# Side-chain variation in a minibinder against a Bacillota transposon-transfer assisting protein

An isoleucine on a helix of the target, a transposon-transfer assisting protein from Bacillota, lies where two helices of the starting binder converge. Methionines, leucines and a tyrosine extend it into a nonpolar patch bordered by charged and polar residues.

Target sequence: MEITKDEAMLIMIYSPGYRKGLISELEQMKSKLQSDETQLKSLTDEVLKKVHSMTDEEFKQLDLY

Starting minibinder, 94 residues: SKEAKKIIENIAEAFKNFAMEYRDELLNDKELLQDFRRSFIRILLNPEDFLLSGGAEAFGGVAPSDVEAAKGFSDDDWDFFRAALVNAFNEVLQ

Computed backbone of the complex, before any changes:
Amino acid sequence: MEITKDEAMLIMIYSPGYRKGLISELEQMKSKLQSDETQLKSLTDEVLKKVHSMTDEEFKQLDLY
Amino acid sequence: SKEAKKIIENIAEAFKNFAMEYRDELLNDKELLQDFRRSFIRILLNPEDFLLSGGAEAFGGVAPSDVEAAKGFSDDDWDFFRAALVNAFNEVLQ
């Protein structure tokens, strides 16, 4: 699965080390975004899509920064 | 370049010192941590805009000449900048 540098950065900042926790943290952050924060909203949605499509093992194996 | 790398390390150290002052609050207030993370990711998505608008002055200890030099940063320099800040952020929260 291809993860962009921006996506990796978001994961590294928000992840508690396991897939379901990252999903929870990102959903919480997304719910607080203002209407003008479209760049961060789009990035968060793309990361959520990719992380939802992974297994826990694939998530653990991600090659980040 | 070596000059850009040194400037970036100076800015990251200033950020680290700034964030360290709030470490206890960040570790003990989940809402504050999330607000800090959101502000931080916004900086990293548009780091040139942040620096050139004077945003790094909030950290304290960032020289105006370092901000001016950032106008010449390459894409690789900006990649290094983002990595240095992410590393500093994670060091604060350990």

That isoleucine is target I13, and binder R37, F40 and I41 on helix 2 rest against it, as does F89 on helix 6. All structures and binding effects described here are computed rather than measured, and may be mistaken. Each mutant is made from and compared with the current lead, initially the starting design.

## P64A

The mutation P64A leaves predicted binding about the same. This position on binder helix 5 makes no lasting contact with the target as either proline or alanine, which probably explains the indifference.

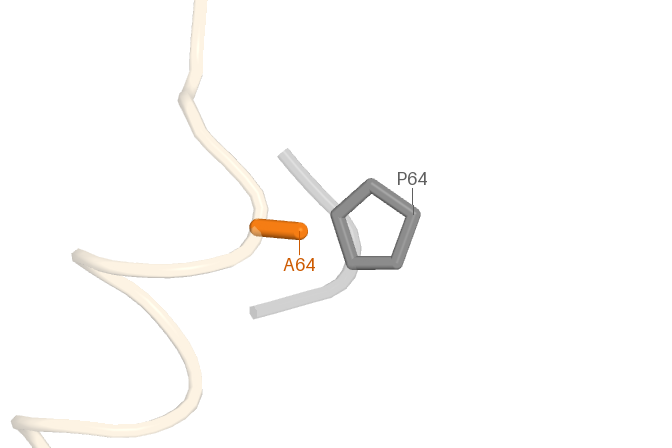
P64A, with no target residue near enough to draw; close-ups show the old side chain in gray, the new one in orange and target residues in blue. These views use one predicted model apiece and draw its polar contacts as dashes; some don't hold up in repeat predictions, and the text doesn't count them.

## R42Q, L45K and F89D

Together, R42Q, L45K and F89D have a negative predicted effect. On binder helix 2, R42 forms a salt bridge with target E37, and L45 lies against target D6, M9, Q39 and L43; on helix 6, F89 covers target I13. The mutant cannot be placed reliably on the target. Putting charges at two hydrophobic contacts is a plausible cause, though the mutations are not separated.

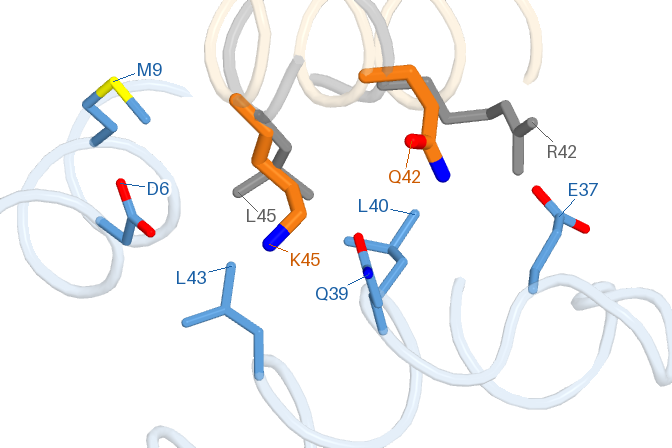
L45K and R42Q, with target D6, M9, E37, Q39, L40 and L43.

## N46Y and V86L

A mutant carrying N46Y and V86L scores level with the current lead. In the loop after binder helix 2, tyrosine keeps the asparagine's hydrogen bond to target Q39 and adds packing there. On helix 6, leucine retains the valine's contact with target M12 and reaches Y65. Binder L45 loses target M9 and Q39, perhaps offsetting these gains.

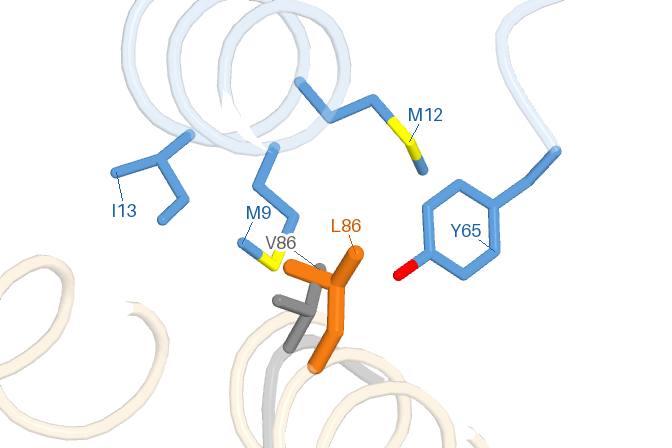
V86L among target M9, M12, I13 and Y65.

## L45F and V86W

With L45F and V86W, the design is predicted to bind worse. Large aromatic rings replace the binder leucine beside target M9 and L43 and the valine beside target M12, and no dependable arrangement of the complex emerges. Both positions remain hydrophobic, so excess bulk at one or both is the likelier problem.

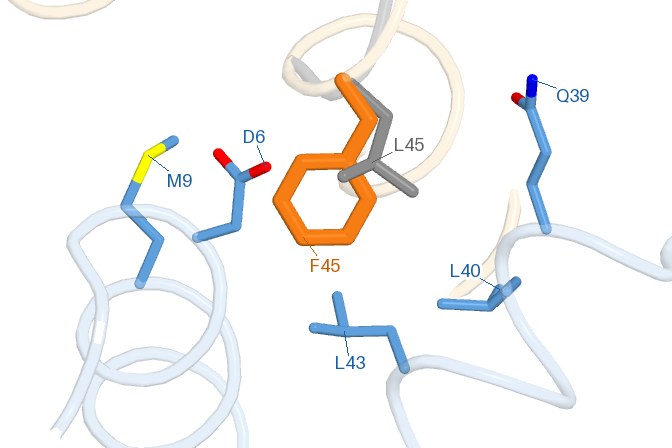
L45F, with target D6, M9, Q39, L40 and L43.

## K30A

The predicted effect of K30A is neutral. The lysine on binder helix 2 only grazes target E25, and alanine has no stable partner. Opposite charges that meet so loosely apparently contribute little.

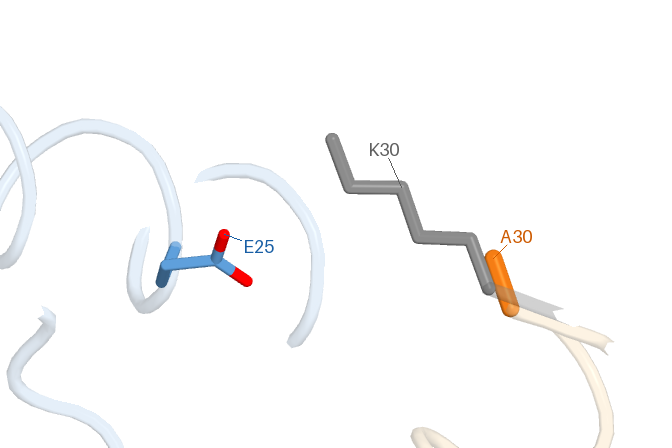
K30A near target E25.

## R38V and N46R

Combining R38V with N46R makes no appreciable difference to predicted binding. R38, on binder helix 2, has a backbone hydrogen bond with target Y14 and leans on L33; valine gives up the bond but meets target M29 as well as L33. In the loop, arginine merely brushes target Q39, where asparagine forms a hydrogen bond, and binder L45 also loses Q39. New nonpolar contact may compensate for the losses.

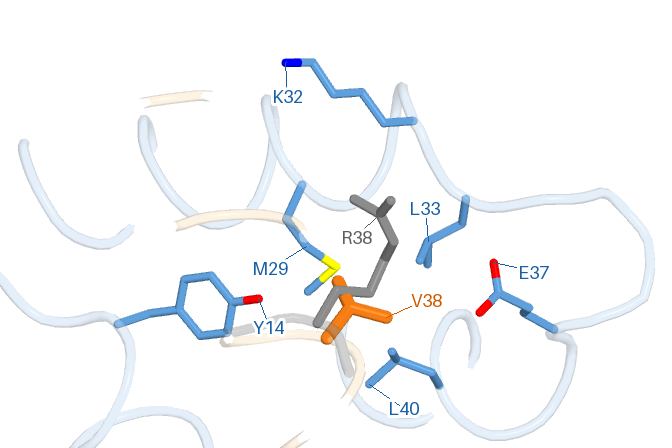
R38V, with target Y14, M29, L33 and their neighbours.

## K30L and R38K

The pair K30L and R38K scores about the same as the current lead. Binder L30 makes no persistent contact, while K38 trades target Y14 and L33 for contact with target L40 and a salt bridge to E37. Position 38 seems to offer alternative partners to different side chains.

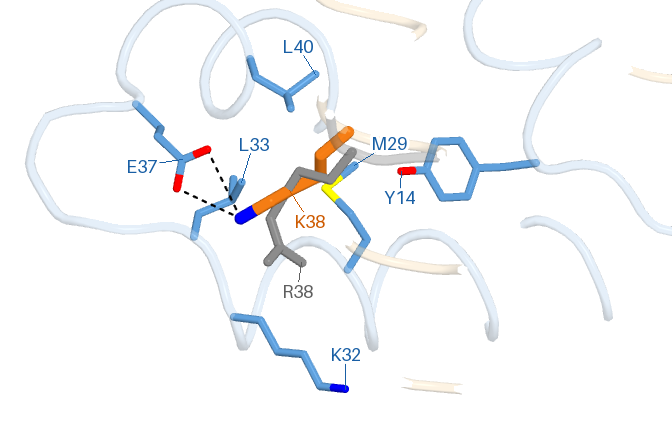
R38K, with target residues including Y14, L33, E37 and L40.

## Q34M, R42Q and R82F

Predicted binding is essentially unchanged by Q34M, R42Q and R82F. On binder helix 2, M34 exchanges a hydrogen bond to target E25 for packing against Y14, Q28 and M29, and Q42 holds target E37 by a hydrogen bond in place of a salt bridge. On helix 6, F82 keeps target M9 and adds K5 and Y65. Binder I41 also reaches target Y14, yet the broader contact brings no net advantage.

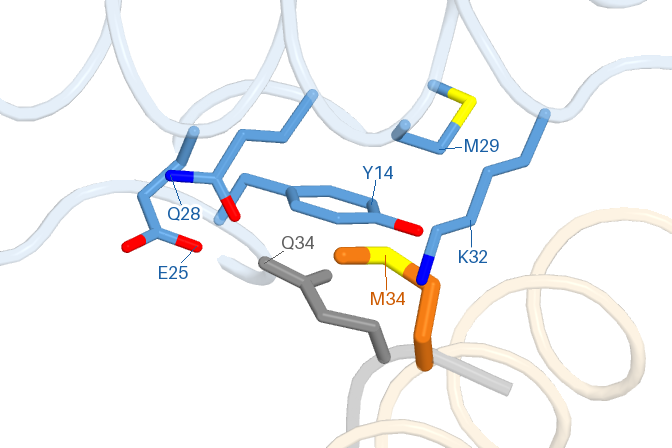
Q34M beside target Y14, E25, Q28, M29 and K32.

## L45Y

On its own, L45Y scores below the current lead. Leucine fits among target D6, M9, Q39 and L43, whereas tyrosine leaves the binder's placement uncertain. The space probably suits a branched aliphatic chain better than a ring, in agreement with the mutant containing L45F.

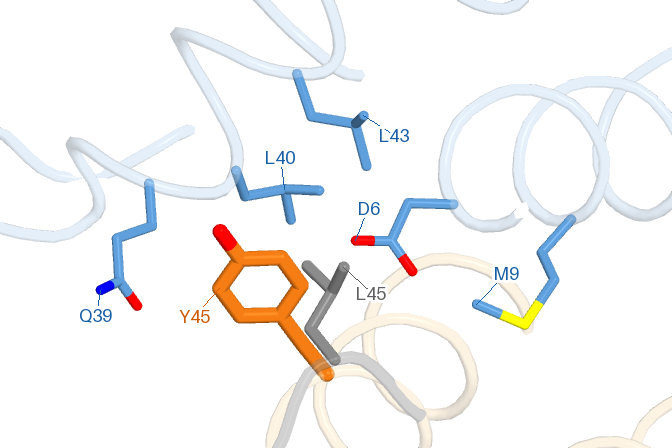
L45Y, with target D6, M9, Q39, L40 and L43.

## R82K

The predicted effect of R82K is positive, and this mutant becomes the current lead. Lysine preserves the arginine's contact with target M9 and adds a salt bridge to D6, so its hydrocarbon stem and charged tip each have a partner. Further along helix 6, binder V86 gains target M9, and binder N90 forms a hydrogen bond to the backbone of target M12. The benefit may come from the ion pair and a better-seated helix.

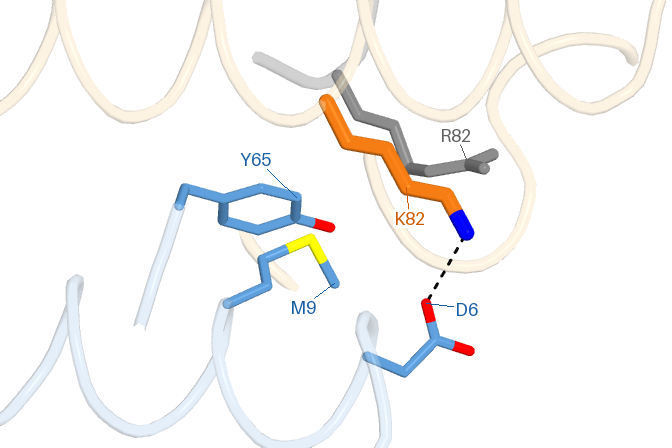
R82K, with target D6, M9 and Y65.

## R38E, R42N and L45R

The mutant with R38E, R42N and L45R is predicted to bind far worse. Its bound position is unresolved, so any explanation rests on the old contacts. R42N removes the charge paired with target E37, R38E puts an acid near that same glutamate, and L45R brings charge toward target M9, L40 and L43. Each could contribute.

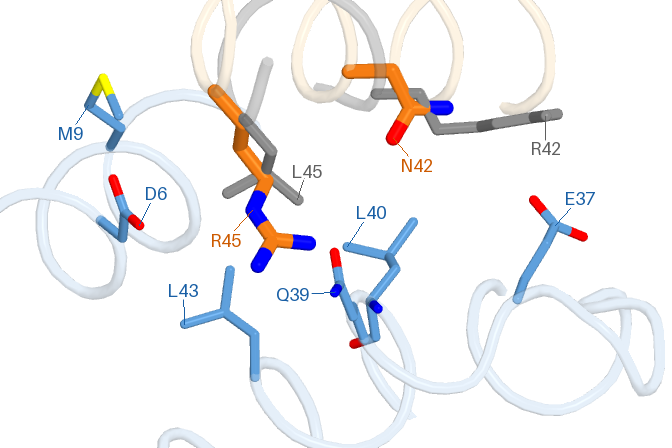
L45R and R42N, with target D6, M9, E37, Q39, L40 and L43.

## S65E, A83F and N90R

Taken together, S65E, A83F and N90R have a neutral predicted effect. Binder position 65, on helix 5, stays out of the interface. On helix 6, A83 touches target Y65, while phenylalanine instead spans K5, M9 and M12. Binder R90 rests on target M12 without the asparagine's backbone hydrogen bond, and binder L45 loses target M9, so gains and losses may cancel.

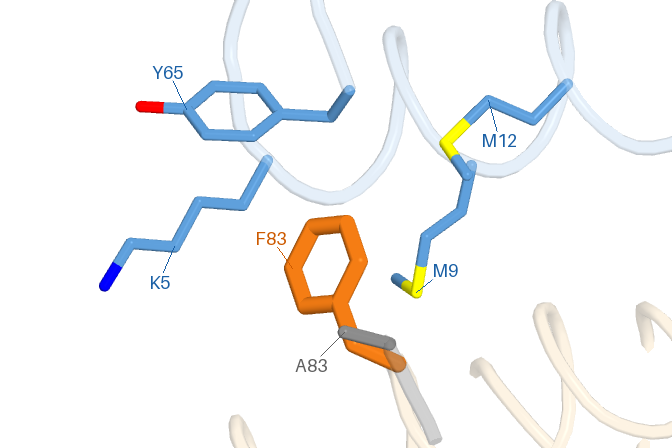
A83F beside target K5, M9, M12 and Y65.

## I41M, K82R and A83F

The combination of I41M, K82R and A83F scores above the current lead and replaces it. On binder helix 2, M41 keeps the isoleucine's contacts with target L10, I13 and L40 but releases M9. Binder F83 now covers target K5, M9 and M12 as well as Y65, and the restored R82 retains both target M9 and the salt bridge to D6.

Elsewhere, binder R38 pairs with target E37 and binder F89 regains target I13, while binder E31 loses a salt bridge to target K32 and binder L45 loses target M9. Fuller coverage of the nonpolar patch is a reasonable explanation, but no single mutation can take the credit.

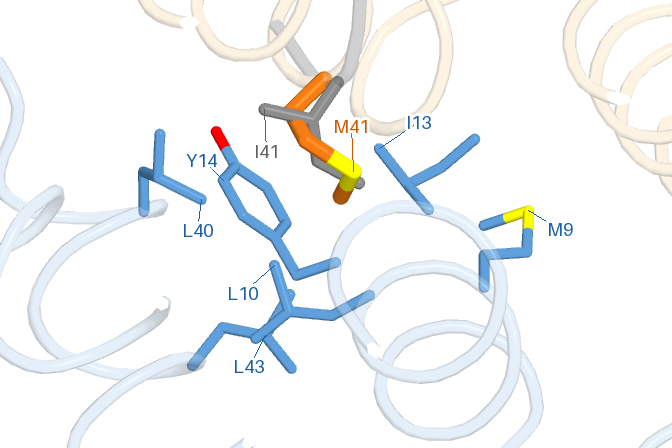
I41M among target M9, L10, I13, Y14, L40 and L43.

## I7A and F80D

With I7A and F80D, the design is predicted to bind better, and both are carried forward. Position 7, on binder helix 1, has no regular target contact before or after. On helix 6, aspartate accepts a hydrogen bond from target Y65, where phenylalanine had no steady partner. That bond may help, although an effect of either mutation within the binder is also possible.

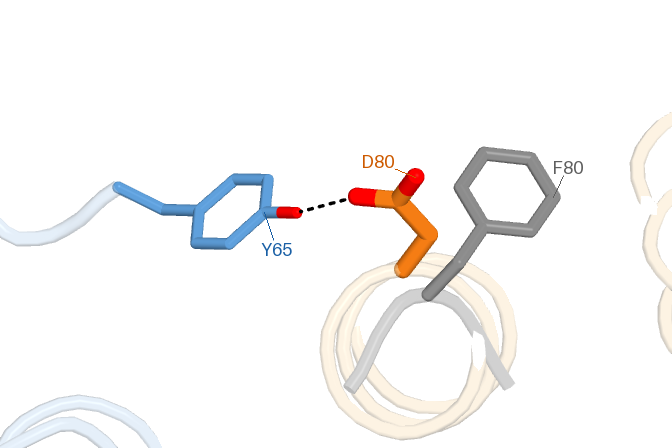
F80D beside target Y65.

## R37K and F40L

Introducing R37K and F40L has a positive predicted effect, making this mutant the current lead. On binder helix 2, K37 still lies against target I13 and Y14, but lacks the arginine's salt bridge to E25 and hydrogen bond to the I13 backbone. Binder L40 touches target I13, as the phenylalanine did.

The gains appear elsewhere: the binder's terminal Q94 forms hydrogen bonds to the backbone of target M12 and I13, and binder R38 recovers its backbone bond with target Y14. Meanwhile, binder R38 loses target M29 and binder D80 loses target Y65. The smaller side chains may let the binder settle differently around I13, though their effects cannot be separated.

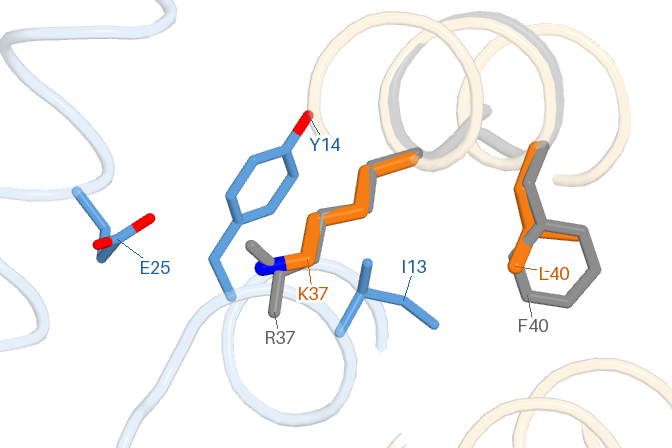
R37K and F40L, with target I13, Y14 and E25.

## N46H and F83Y

The mutant bearing N46H and F83Y scores on a par with the current lead. Histidine maintains the loop's hydrogen bond to target Q39 and adds packing, while tyrosine keeps target M9, M12 and Y65 but not K5. Binder N87 gains a hydrogen bond to target Y65, and binder L45 loses target L40. Both replacements appear to preserve the chemistry that matters.

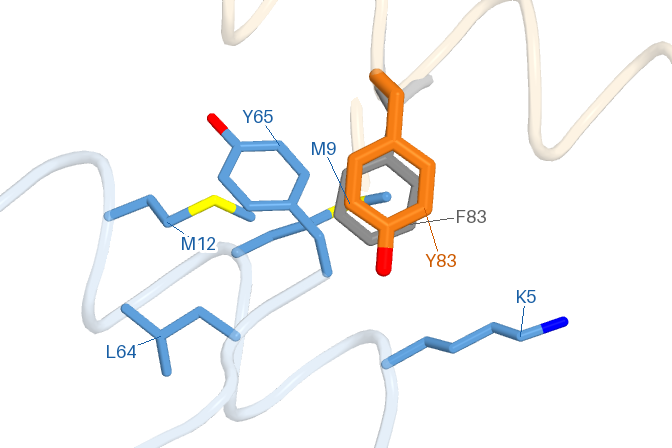
F83Y, with target K5, M9, M12, L64 and Y65.

## R82K in the F83 background

Here R82K leaves predicted binding about the same. Both side chains contact target M9 and pair with D6, and binder L45 loses target L43. Arginine already makes the salt bridge in this background, which suggests that lysine's earlier advantage came from establishing contacts that are now in place.

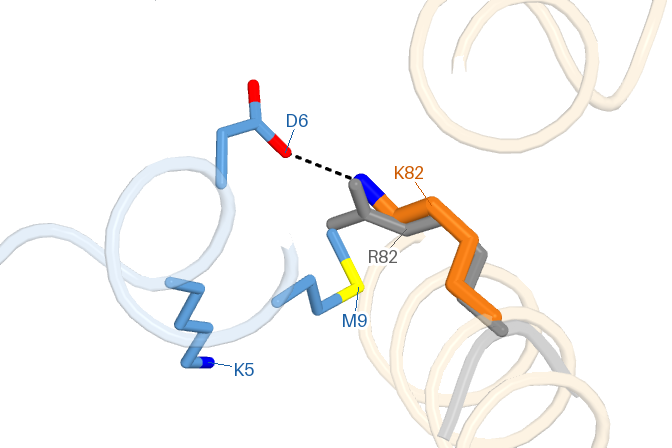
R82K beside target K5, D6 and M9.

## M41Q and R82Y

The predicted effect of M41Q with R82Y is strongly negative. Glutamine meets target L10, I13 and L40 just as methionine does, but burying an amide among them is probably costly. Tyrosine lies against target K5 and M9 and reduces the D6 salt bridge to a hydrogen bond. Binder R38 shifts from target L40 to M29, while binder L45 and F83 lose target L43 and K5, respectively. An earlier mutant tolerates phenylalanine at position 82, so suspicion falls more on M41Q, without proof.

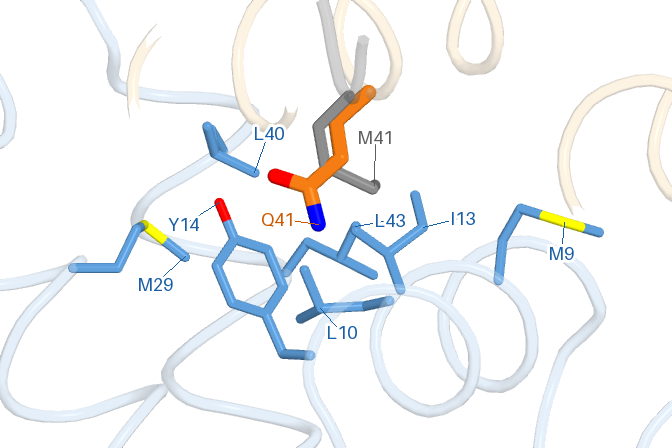
M41Q among target residues including L10, I13, Y14 and L40.

## M41R and L45V

Pairing M41R with L45V gives a mutant that scores far below the current lead. Arginine leaves target I13, lies along target L10, Y14, M29 and L40, and forms a hydrogen bond to Y14 and a salt bridge to E37. Valine gives up target D6, L40 and L43 and only skims Q39. Binder R38 loses target Y14, L33 and L40, although binder D80 regains target Y65. The new polar bonds probably cannot repay a charge in the nonpolar centre and the packing lost around it.

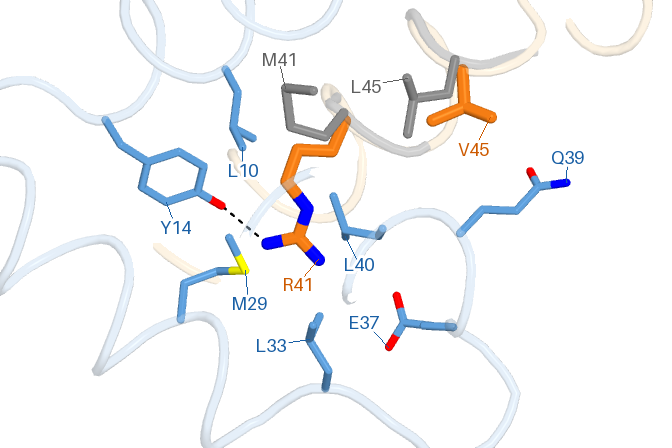
M41R and L45V, with target L10, Y14, M29, L33, E37, Q39 and L40.

## The resulting design and what the target favors

The best design overall carries I7A, R37K, F40L, I41M, F80D and A83F, with position 82 back at arginine. It is predicted to bind far better than the start, and its interface is modelled with confidence.

Final sequence: SKEAKKAIENIAEAFKNFAMEYRDELLNDKELLQDFKRSLMRILLNPEDFLLSGGAEAFGGVAPSDVEAAKGFSDDDWDDFRFALVNAFNEVLQ

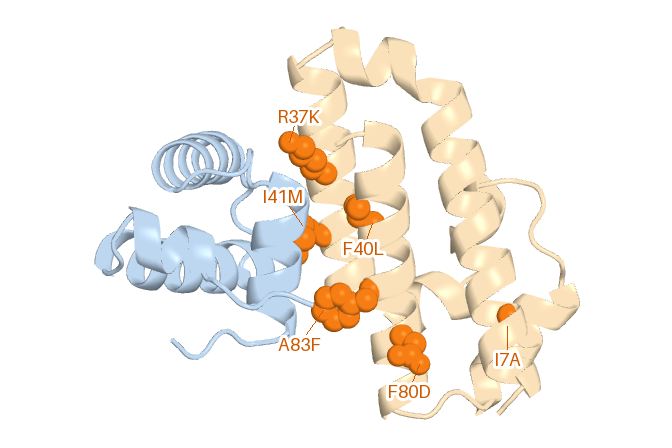
The whole final complex, with the target in pale blue, the binder in pale orange and side chains that differ from the start as orange spheres.

The predictions favor a nonpolar centre supplied by binder helices 2 and 6. Position 41 suits a hydrophobic chain such as methionine against target L10, I13 and L40. Position 45 suits leucine, and every mutant that replaces it scores lower. Binder L40, L44, V86 and F89 complete the cover over target M9, M12 and I13, alongside a phenylalanine or tyrosine at position 83 that extends to target Y65.

Around this centre, the predictions favor complementary polar groups. Lysine or arginine at binder position 82 pairs with target D6, binder D79 with target K5, and binder R38 with target E37, while binder K37 lies over target I13 and Y14. Binder Q34 and N46 form hydrogen bonds to target E25 and Q39, respectively, and binder N90 and Q94 engage the target backbone. Binder positions 30, 34, 38, 46 and 64 accept some variation with little predicted change.

The changes to avoid are an aromatic ring at position 45 and, judging from combined mutations, a charged or shorter chain there, a polar or charged chain at 41, tryptophan at 86, and acids at 38 or 89. Extra contacts alone do not ensure better predicted binding; the favored designs keep the centre hydrophobic and place their charges at its rim.